The starting design is a nanobody modelled against a GNAT family acetyltransferase from Bacteroidota, where it lies across a helix and a neighbouring strand. Every structure here is a computed model, and every binding outcome is a prediction drawn from such models, not a measurement.

Target sequence: MKIDICNKEDIKAIVDGLNAYNLEKVSALSSIWTPLEFNIKNNNDVVVGGVLAGINYWNGLEIKILWVEENYRQQGFGSALLSHLEHEAKI

Starting nanobody: EVQLVESGGGLVQPGGSLRLSCAASGSLSGMIFMAWYRQAPGKGRELVAGIFRDGRTEYADSVKGRFTISRDNAKNTLYLQMNSLRPEDTAVYYCAFLKYEPGTRTIKLYWGQGTLVTVSS

This is the structural model for those sequences.
């Protein structure tokens, strides 16, 4: 049995689907997990990046996923998401 | 809604200087990251310089020591001082702002329309 190599569009679709699913499912654990989840949207309301994180039972910040669309990578958006996450977590 | 308008581009000789301005017409509360990008013909957009909410700055290696990003919060304006300009700095320069909107808990990305910088003899 062979596993085919995914192209860039297939990889993006998989990552986008996982990010949307994780945003929905992580919020359901709020009784023992305090979600800190942020998306970046462009002018057309298209998600071009995001972070799924939260505060665990031990009051620590855990980052589950950090994703930026390929055409936006290495342009400061990942760092901006992390900076905002740290700001929100220090409240 | 934030609208961004760049200005200050033009034709300059190598070694010259320009100062780009990006005026915002909306509220800047919730700004996370403000940056200048550039795109030369046939090339992808690249980060030139950025400034975070806390004042930390980042620069592309190709512009360190020559370009300075700054902001004037009273005027809702972001600046890029460009010194020692080179022909490879020729590009359309765009400003971009990331703003957190607490009411919708989203981060919105805003782009300006661009200003052309040409560095040529």
């Amino acid at each position: 049995m062979k596993i085919d190599i995914c192209n860039k569009e297939d990889i993006k679709a998989i990552v986008d689907g996982l990010n949307a699913y994780n945003l929905e499912k992580v919020s359901a654990l709020s009784s023992i997990w305090t979600p800190l989840e942020f998306n970046i949207k462009n002018n057309n309301d298209v998600v071009v990046g995001g972070v799924l994180a939260g505060i665990n039972y031990w009051n620590g910040l855990e980052i589950k996923i950090l994703w930026v669309e390929e055409n936006y990578r290495q342009q400061g958006f990942g760092s901006a998401l992390l900076s905002h996450l740290e700001h929100e977590a220090k409240i | 809604e934030v609208q961004l308008v760049e200005s200050g581009g033009g034709l300059v000789q190598p070694g010259g200087s320009l100062r780009l301005s990006c005026a915002a017409s909306g509220s800047l509360s919730g700004m996370i990251f403000m940056a200048w990008y550039r795109q030369a013909p046939g090339k992808g957009r690249e980060l030139v310089a950025g400034i975070f909410r806390d004042g930390r700055t980042e620069y592309a290696d190709s512009v360190k020591g020559r370009f300075t990003i700054s902001r004037d919060n009273a005027k809702n304006t972001l600046y890029l001082q460009m010194n020692s300009l080179r022909p490879e700095d020729t590009a359309v320069y765009y400003c971009a702002f990331l703003k957190y909107e607490p009411g919708t808990r989203t981060i919105k990305l805003y782009w300006g329309q661009g200003t052309l910088v040409t560095v040529s003899s």

Numbering runs sequentially along each chain, not by an antibody scheme. The binder's Ile32 and Phe33 (CDR1) and Phe52 (CDR2) gather around Ala80 of the target helix, while its Arg53 hydrogen-bonds to the target's His84 and His87. In CDR3, Ile107 and Leu109 pair their backbone with the target strand at Asn39 and Lys41, Leu98 rests on the target's Ile40 and Phe77, and Tyr100 on its Phe38 and His84. Framework residues Tyr37 and Leu47 cover the target's Gln75. All substitutions below are in the binder, each mutant being built on and compared with the current lead.

With L109F, the modelled interface deteriorates. Leu109 lies against the target's Tyr72 and Phe77 and shares a backbone hydrogen bond with its Lys41. Phenylalanine keeps Tyr72 and reaches Ile40 and Asn42, but loses Phe77 and that bond, suggesting that the ring fits poorly here. Leucine stays.

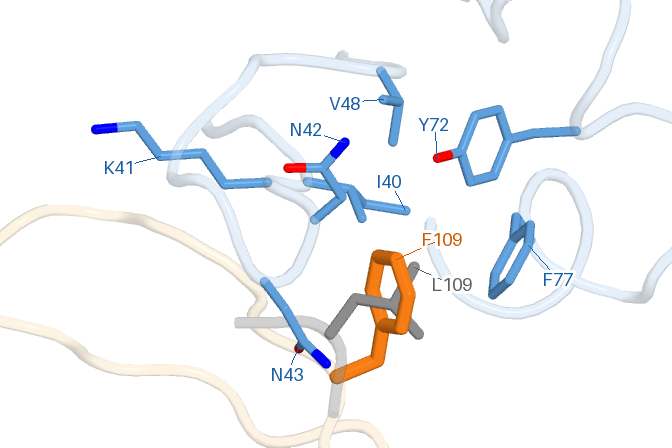
L109F near the target's Ile40, Lys41, Tyr72 and Phe77, with the old side chain gray, the new one orange and target residues blue. Only one of the repeated predictions is pictured each time, with dashes for its possible hydrogen bonds; some don't hold up in repeat predictions, and the text doesn't count them.

I32V improves the modelled interface and becomes the current lead. Valine, one carbon smaller, touches the same target residues, Ala80 and His84. In CDR3, Arg105 and Ile107 now meet the target's Phe38, and Arg105 pairs its backbone with the target's Asn39. The smaller side chain may let the binder settle more comfortably.

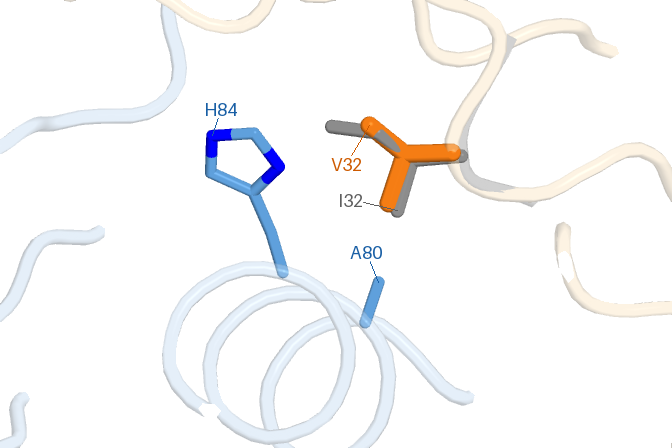
I32V beside the target's Ala80 and His84.

Combining V32A, R53S and L98I makes the modelled interface deteriorate sharply, and none is kept. The mutant has no reliable placement on the target. The substitutions shorten the side chain facing the target's Ala80, remove the arginine bonded to its His84 and His87, and reshape the one on its Phe77, but their effects cannot be separated.

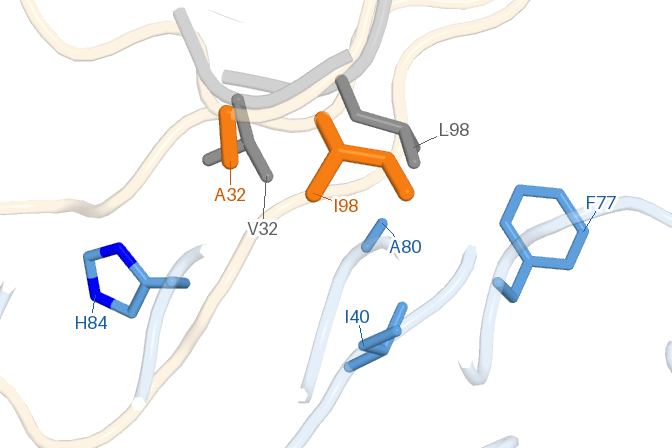
L98I and V32A with the target's Ile40, Phe77, Ala80 and His84.

The modelled interface deteriorates with F52R. Phe52 covers the target's Ser79, Ala80 and Ser83, whereas arginine only grazes the serines. A flexible, charged chain is probably a poor replacement for a ring on these small residues.

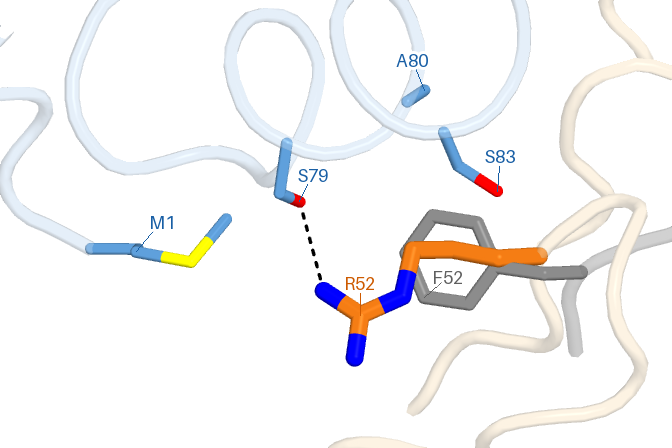
F52R over the target's Ser79, Ala80 and Ser83.

I107Y brings a steep deterioration of the modelled interface. Ile107 nestles among the target's Phe38, Ile40 and His84 while its backbone pairs with the strand. With tyrosine, the complex cannot be modelled with confidence, plausibly because the ring is too large for the space between strand and helix.

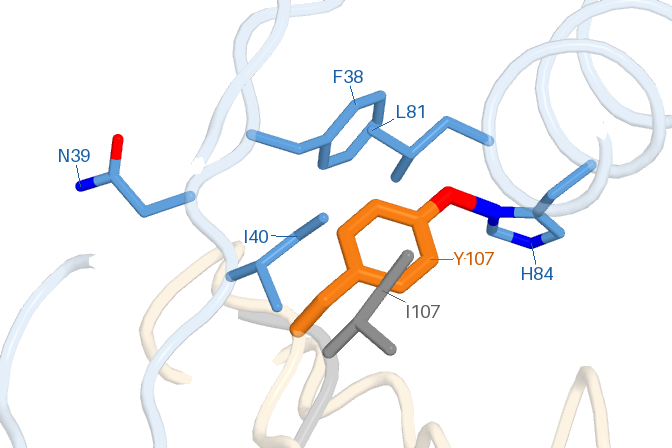
I107Y among the target's Phe38, Ile40, Leu81 and His84.

R105K leaves the modelled interface essentially unchanged, and arginine is retained. Both long, positive residues lean on the target's Phe38 and make the backbone bond to its Asn39, neither of which requires arginine's particular tip.

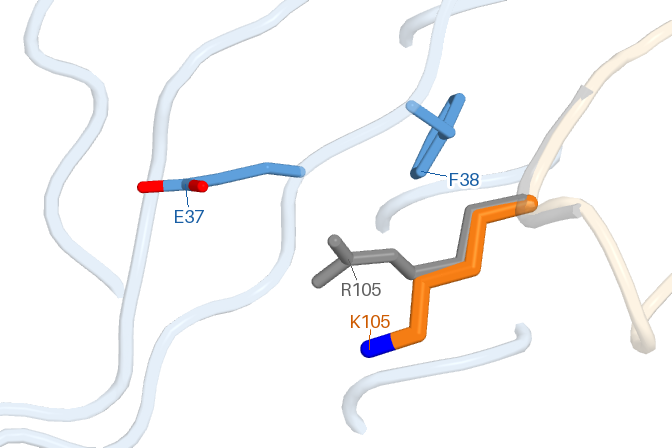
R105K next to the target's Glu37 and Phe38.

Under L98P, the modelled interface deteriorates severely. Proline touches the target's Phe77 just as leucine does, so the contacts do not explain the result. Its constrained backbone and missing amide hydrogen may disturb the base of CDR3.

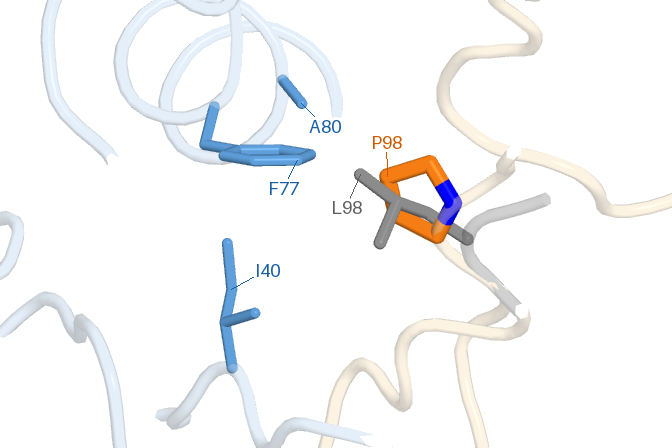
L98P facing the target's Ile40, Phe77 and Ala80.

V32E causes the modelled interface to deteriorate. Glutamate gains a hydrogen bond to the target's His84 but gives up valine's contact with Ala80, and the binder's Ile107 leaves the target's Phe38. A charged group seems not to repay the lost nonpolar packing.

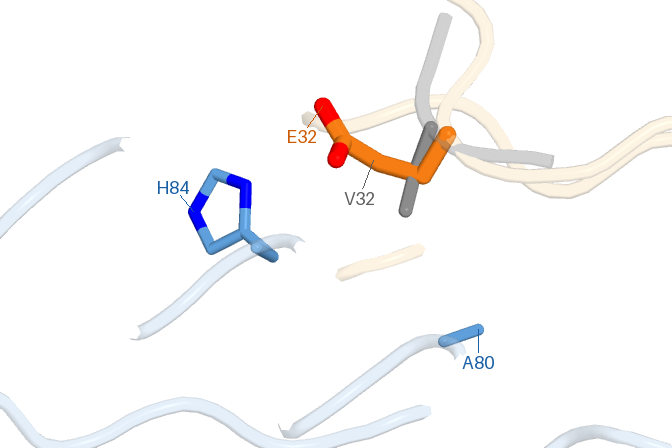
V32E beside the target's Ala80 and His84.

The modelled interface holds steady with F33L. Phe33 sits on the target's Gly76 and Ala80, which leucine merely brushes, so this packing appears to contribute little. The current lead keeps phenylalanine.

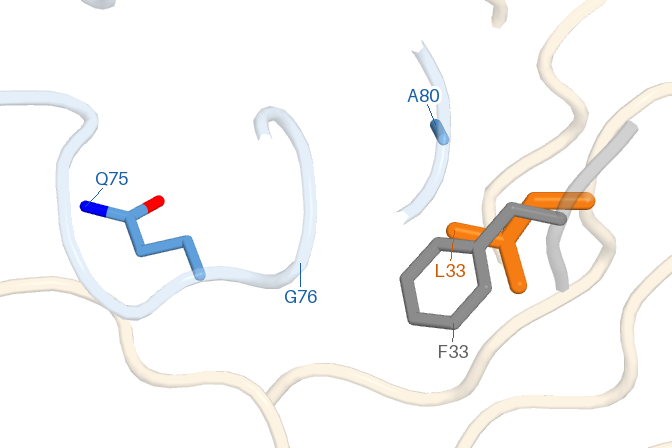
F33L near the target's Gln75, Gly76 and Ala80.

With Y100F, the modelled interface improves, giving a new current lead. The ring stays on the target's Phe38 and His84, and the hydroxyl it sheds had no hydrogen bond to the target, so this spot may prefer a wholly nonpolar ring. Elsewhere, the binder's Leu98 and Trp111 gain contact with the target's Ile40 and Phe77 respectively, while its Arg105 and Ile107 come away from the target's Phe38.

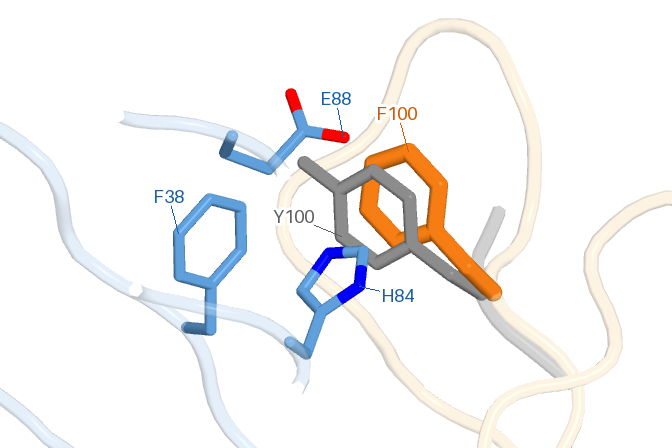
Y100F with the target's Phe38, His84 and Glu88.

Together, V32F, F52Y and F100D make the modelled interface deteriorate. Phe32 keeps valine's partners, Tyr52 loses the target's Ser79, and Asp100 loses the target's Phe38 while bringing a negative charge near its Glu88. Repulsion is a reasonable suspect, but this mutant cannot single out a cause.

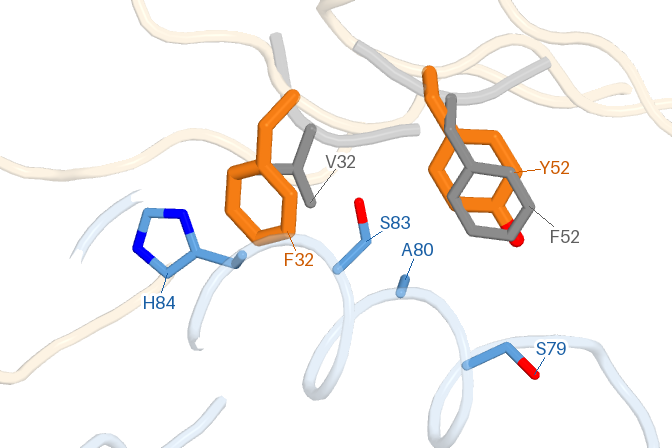
F52Y and V32F along the target's Ser79, Ala80, Ser83 and His84.

F52H makes no appreciable difference to the modelled interface and is not adopted at this point. Of phenylalanine's target partners, Ser79, Ala80 and Ser83, histidine keeps only Ser79, to which the binder's Glu58 now hydrogen-bonds. That bond may offset the reduced packing.

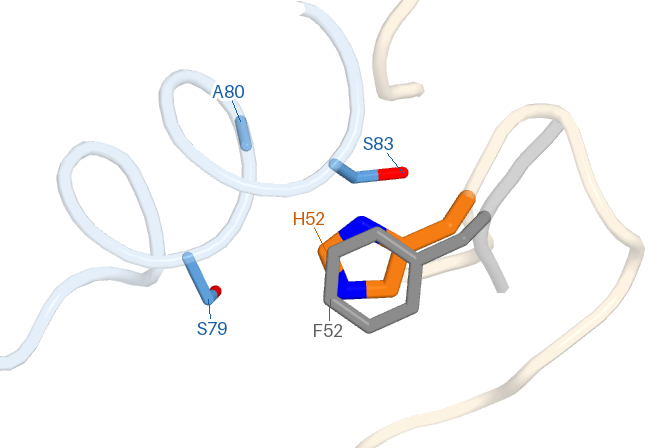
F52H over the target's Ser79, Ala80 and Ser83.

For V32F alone, the modelled interface deteriorates. The ring touches the target's Ala80 and His84, as valine does, but the binder's Thr106 loses its hydrogen bond to the target's Asn39. Extra bulk may shift the binder, which would fit valine's advantage over isoleucine.

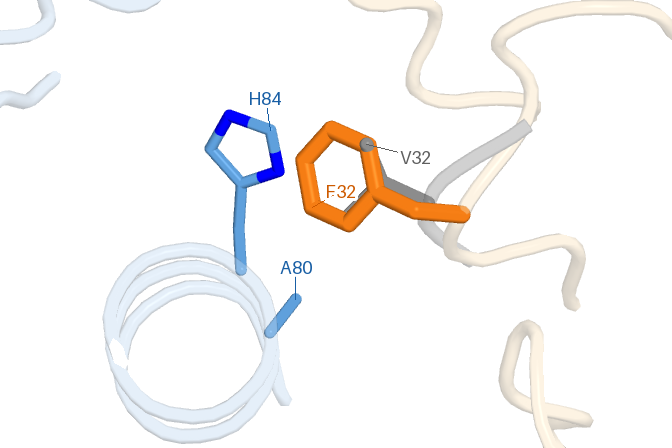
V32F against the target's Ala80 and His84.

The modelled interface improves when F52H, L98F and K108Y are combined, and all three enter the current lead. Phe98 keeps leucine's contacts with the target's Ile40 and Phe77 and extends to Ala80. His52 lies on the target's Ser79 and Ser83, with the binder's Glu58 again bonded to Ser79. Tyr108 gives up lysine's salt bridge to the target's Asp45 and only skims its Lys41. Meanwhile, the binder's Arg105 gains a salt bridge to the target's Glu88 and a bond to the backbone of its Glu37, though Leu109 loses its backbone pairing. This mutant alone cannot apportion the credit.

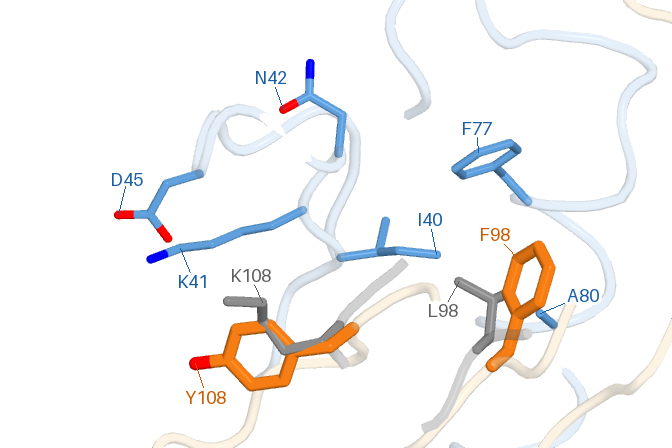
L98F and K108Y with the target's Ile40, Lys41, Asp45, Phe77 and Ala80.

On reverting one of these with F98L, the modelled interface deteriorates. Leucine holds the target's Ile40 and Phe77 but falls short of Ala80, and the binder's Arg105 loses its salt bridge and backbone pairing, although Leu109 regains its own pairing. Phe98 therefore helps in this setting, probably by filling the space between strand and helix, and it stays.

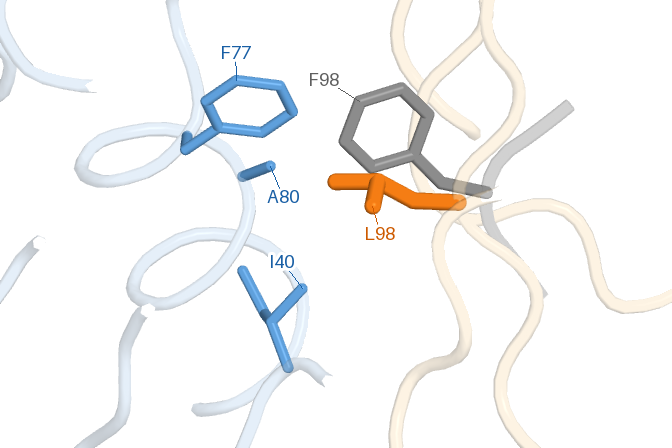
F98L facing the target's Ile40, Phe77 and Ala80.

F100T makes the modelled interface deteriorate. Threonine keeps the target's His84 but no longer meets its Phe38, and the binder's Arg105 loses its links to the target's Glu37 and Glu88. A ring seems necessary to span Phe38 and His84.

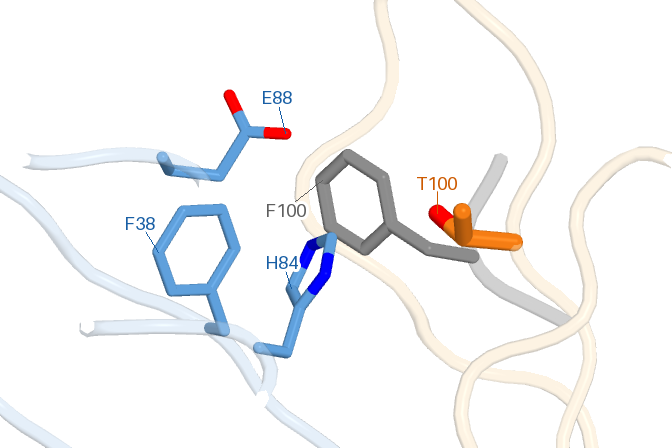
F100T with the target's Phe38, His84 and Glu88.

The best design overall carries I32V, F52H, L98F, Y100F and K108Y. Its interface is modelled with confidence and is greatly improved over the start.

Final nanobody: EVQLVESGGGLVQPGGSLRLSCAASGSLSGMVFMAWYRQAPGKGRELVAGIHRDGRTEYADSVKGRFTISRDNAKNTLYLQMNSLRPEDTAVYYCAFFKFEPGTRTIYLYWGQGTLVTVSS

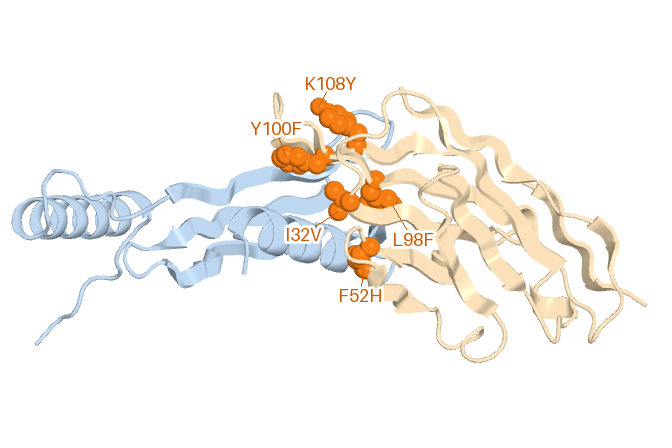
The final complex, with the target pale blue, the binder pale orange and the side chains that differ from the start as orange spheres.

For this target, the predictions favor a binder that pairs its CDR3 backbone with the strand at Asn39 and Lys41 and fills the adjoining nonpolar surface with well-sized side chains. On the binder, that means phenylalanine at 98, against the target's Ile40, Phe77 and Ala80, and phenylalanine at 100, against its Phe38 and His84. Isoleucine at 107, leucine at 109 and a compact valine at 32 complete the packing. Around it, the binder's Arg53, Glu58 and Arg105 make polar links to the target's His87, Ser79 and Glu88 respectively, though their individual worth is not established.

The predictions tolerate leucine at binder position 33, histidine or phenylalanine at 52 and, in the early design where it is tested, lysine at 105. They disfavor aromatic rings at 32, 107 and 109, glutamate at 32, arginine at 52, proline at 98 and a small polar residue at 100.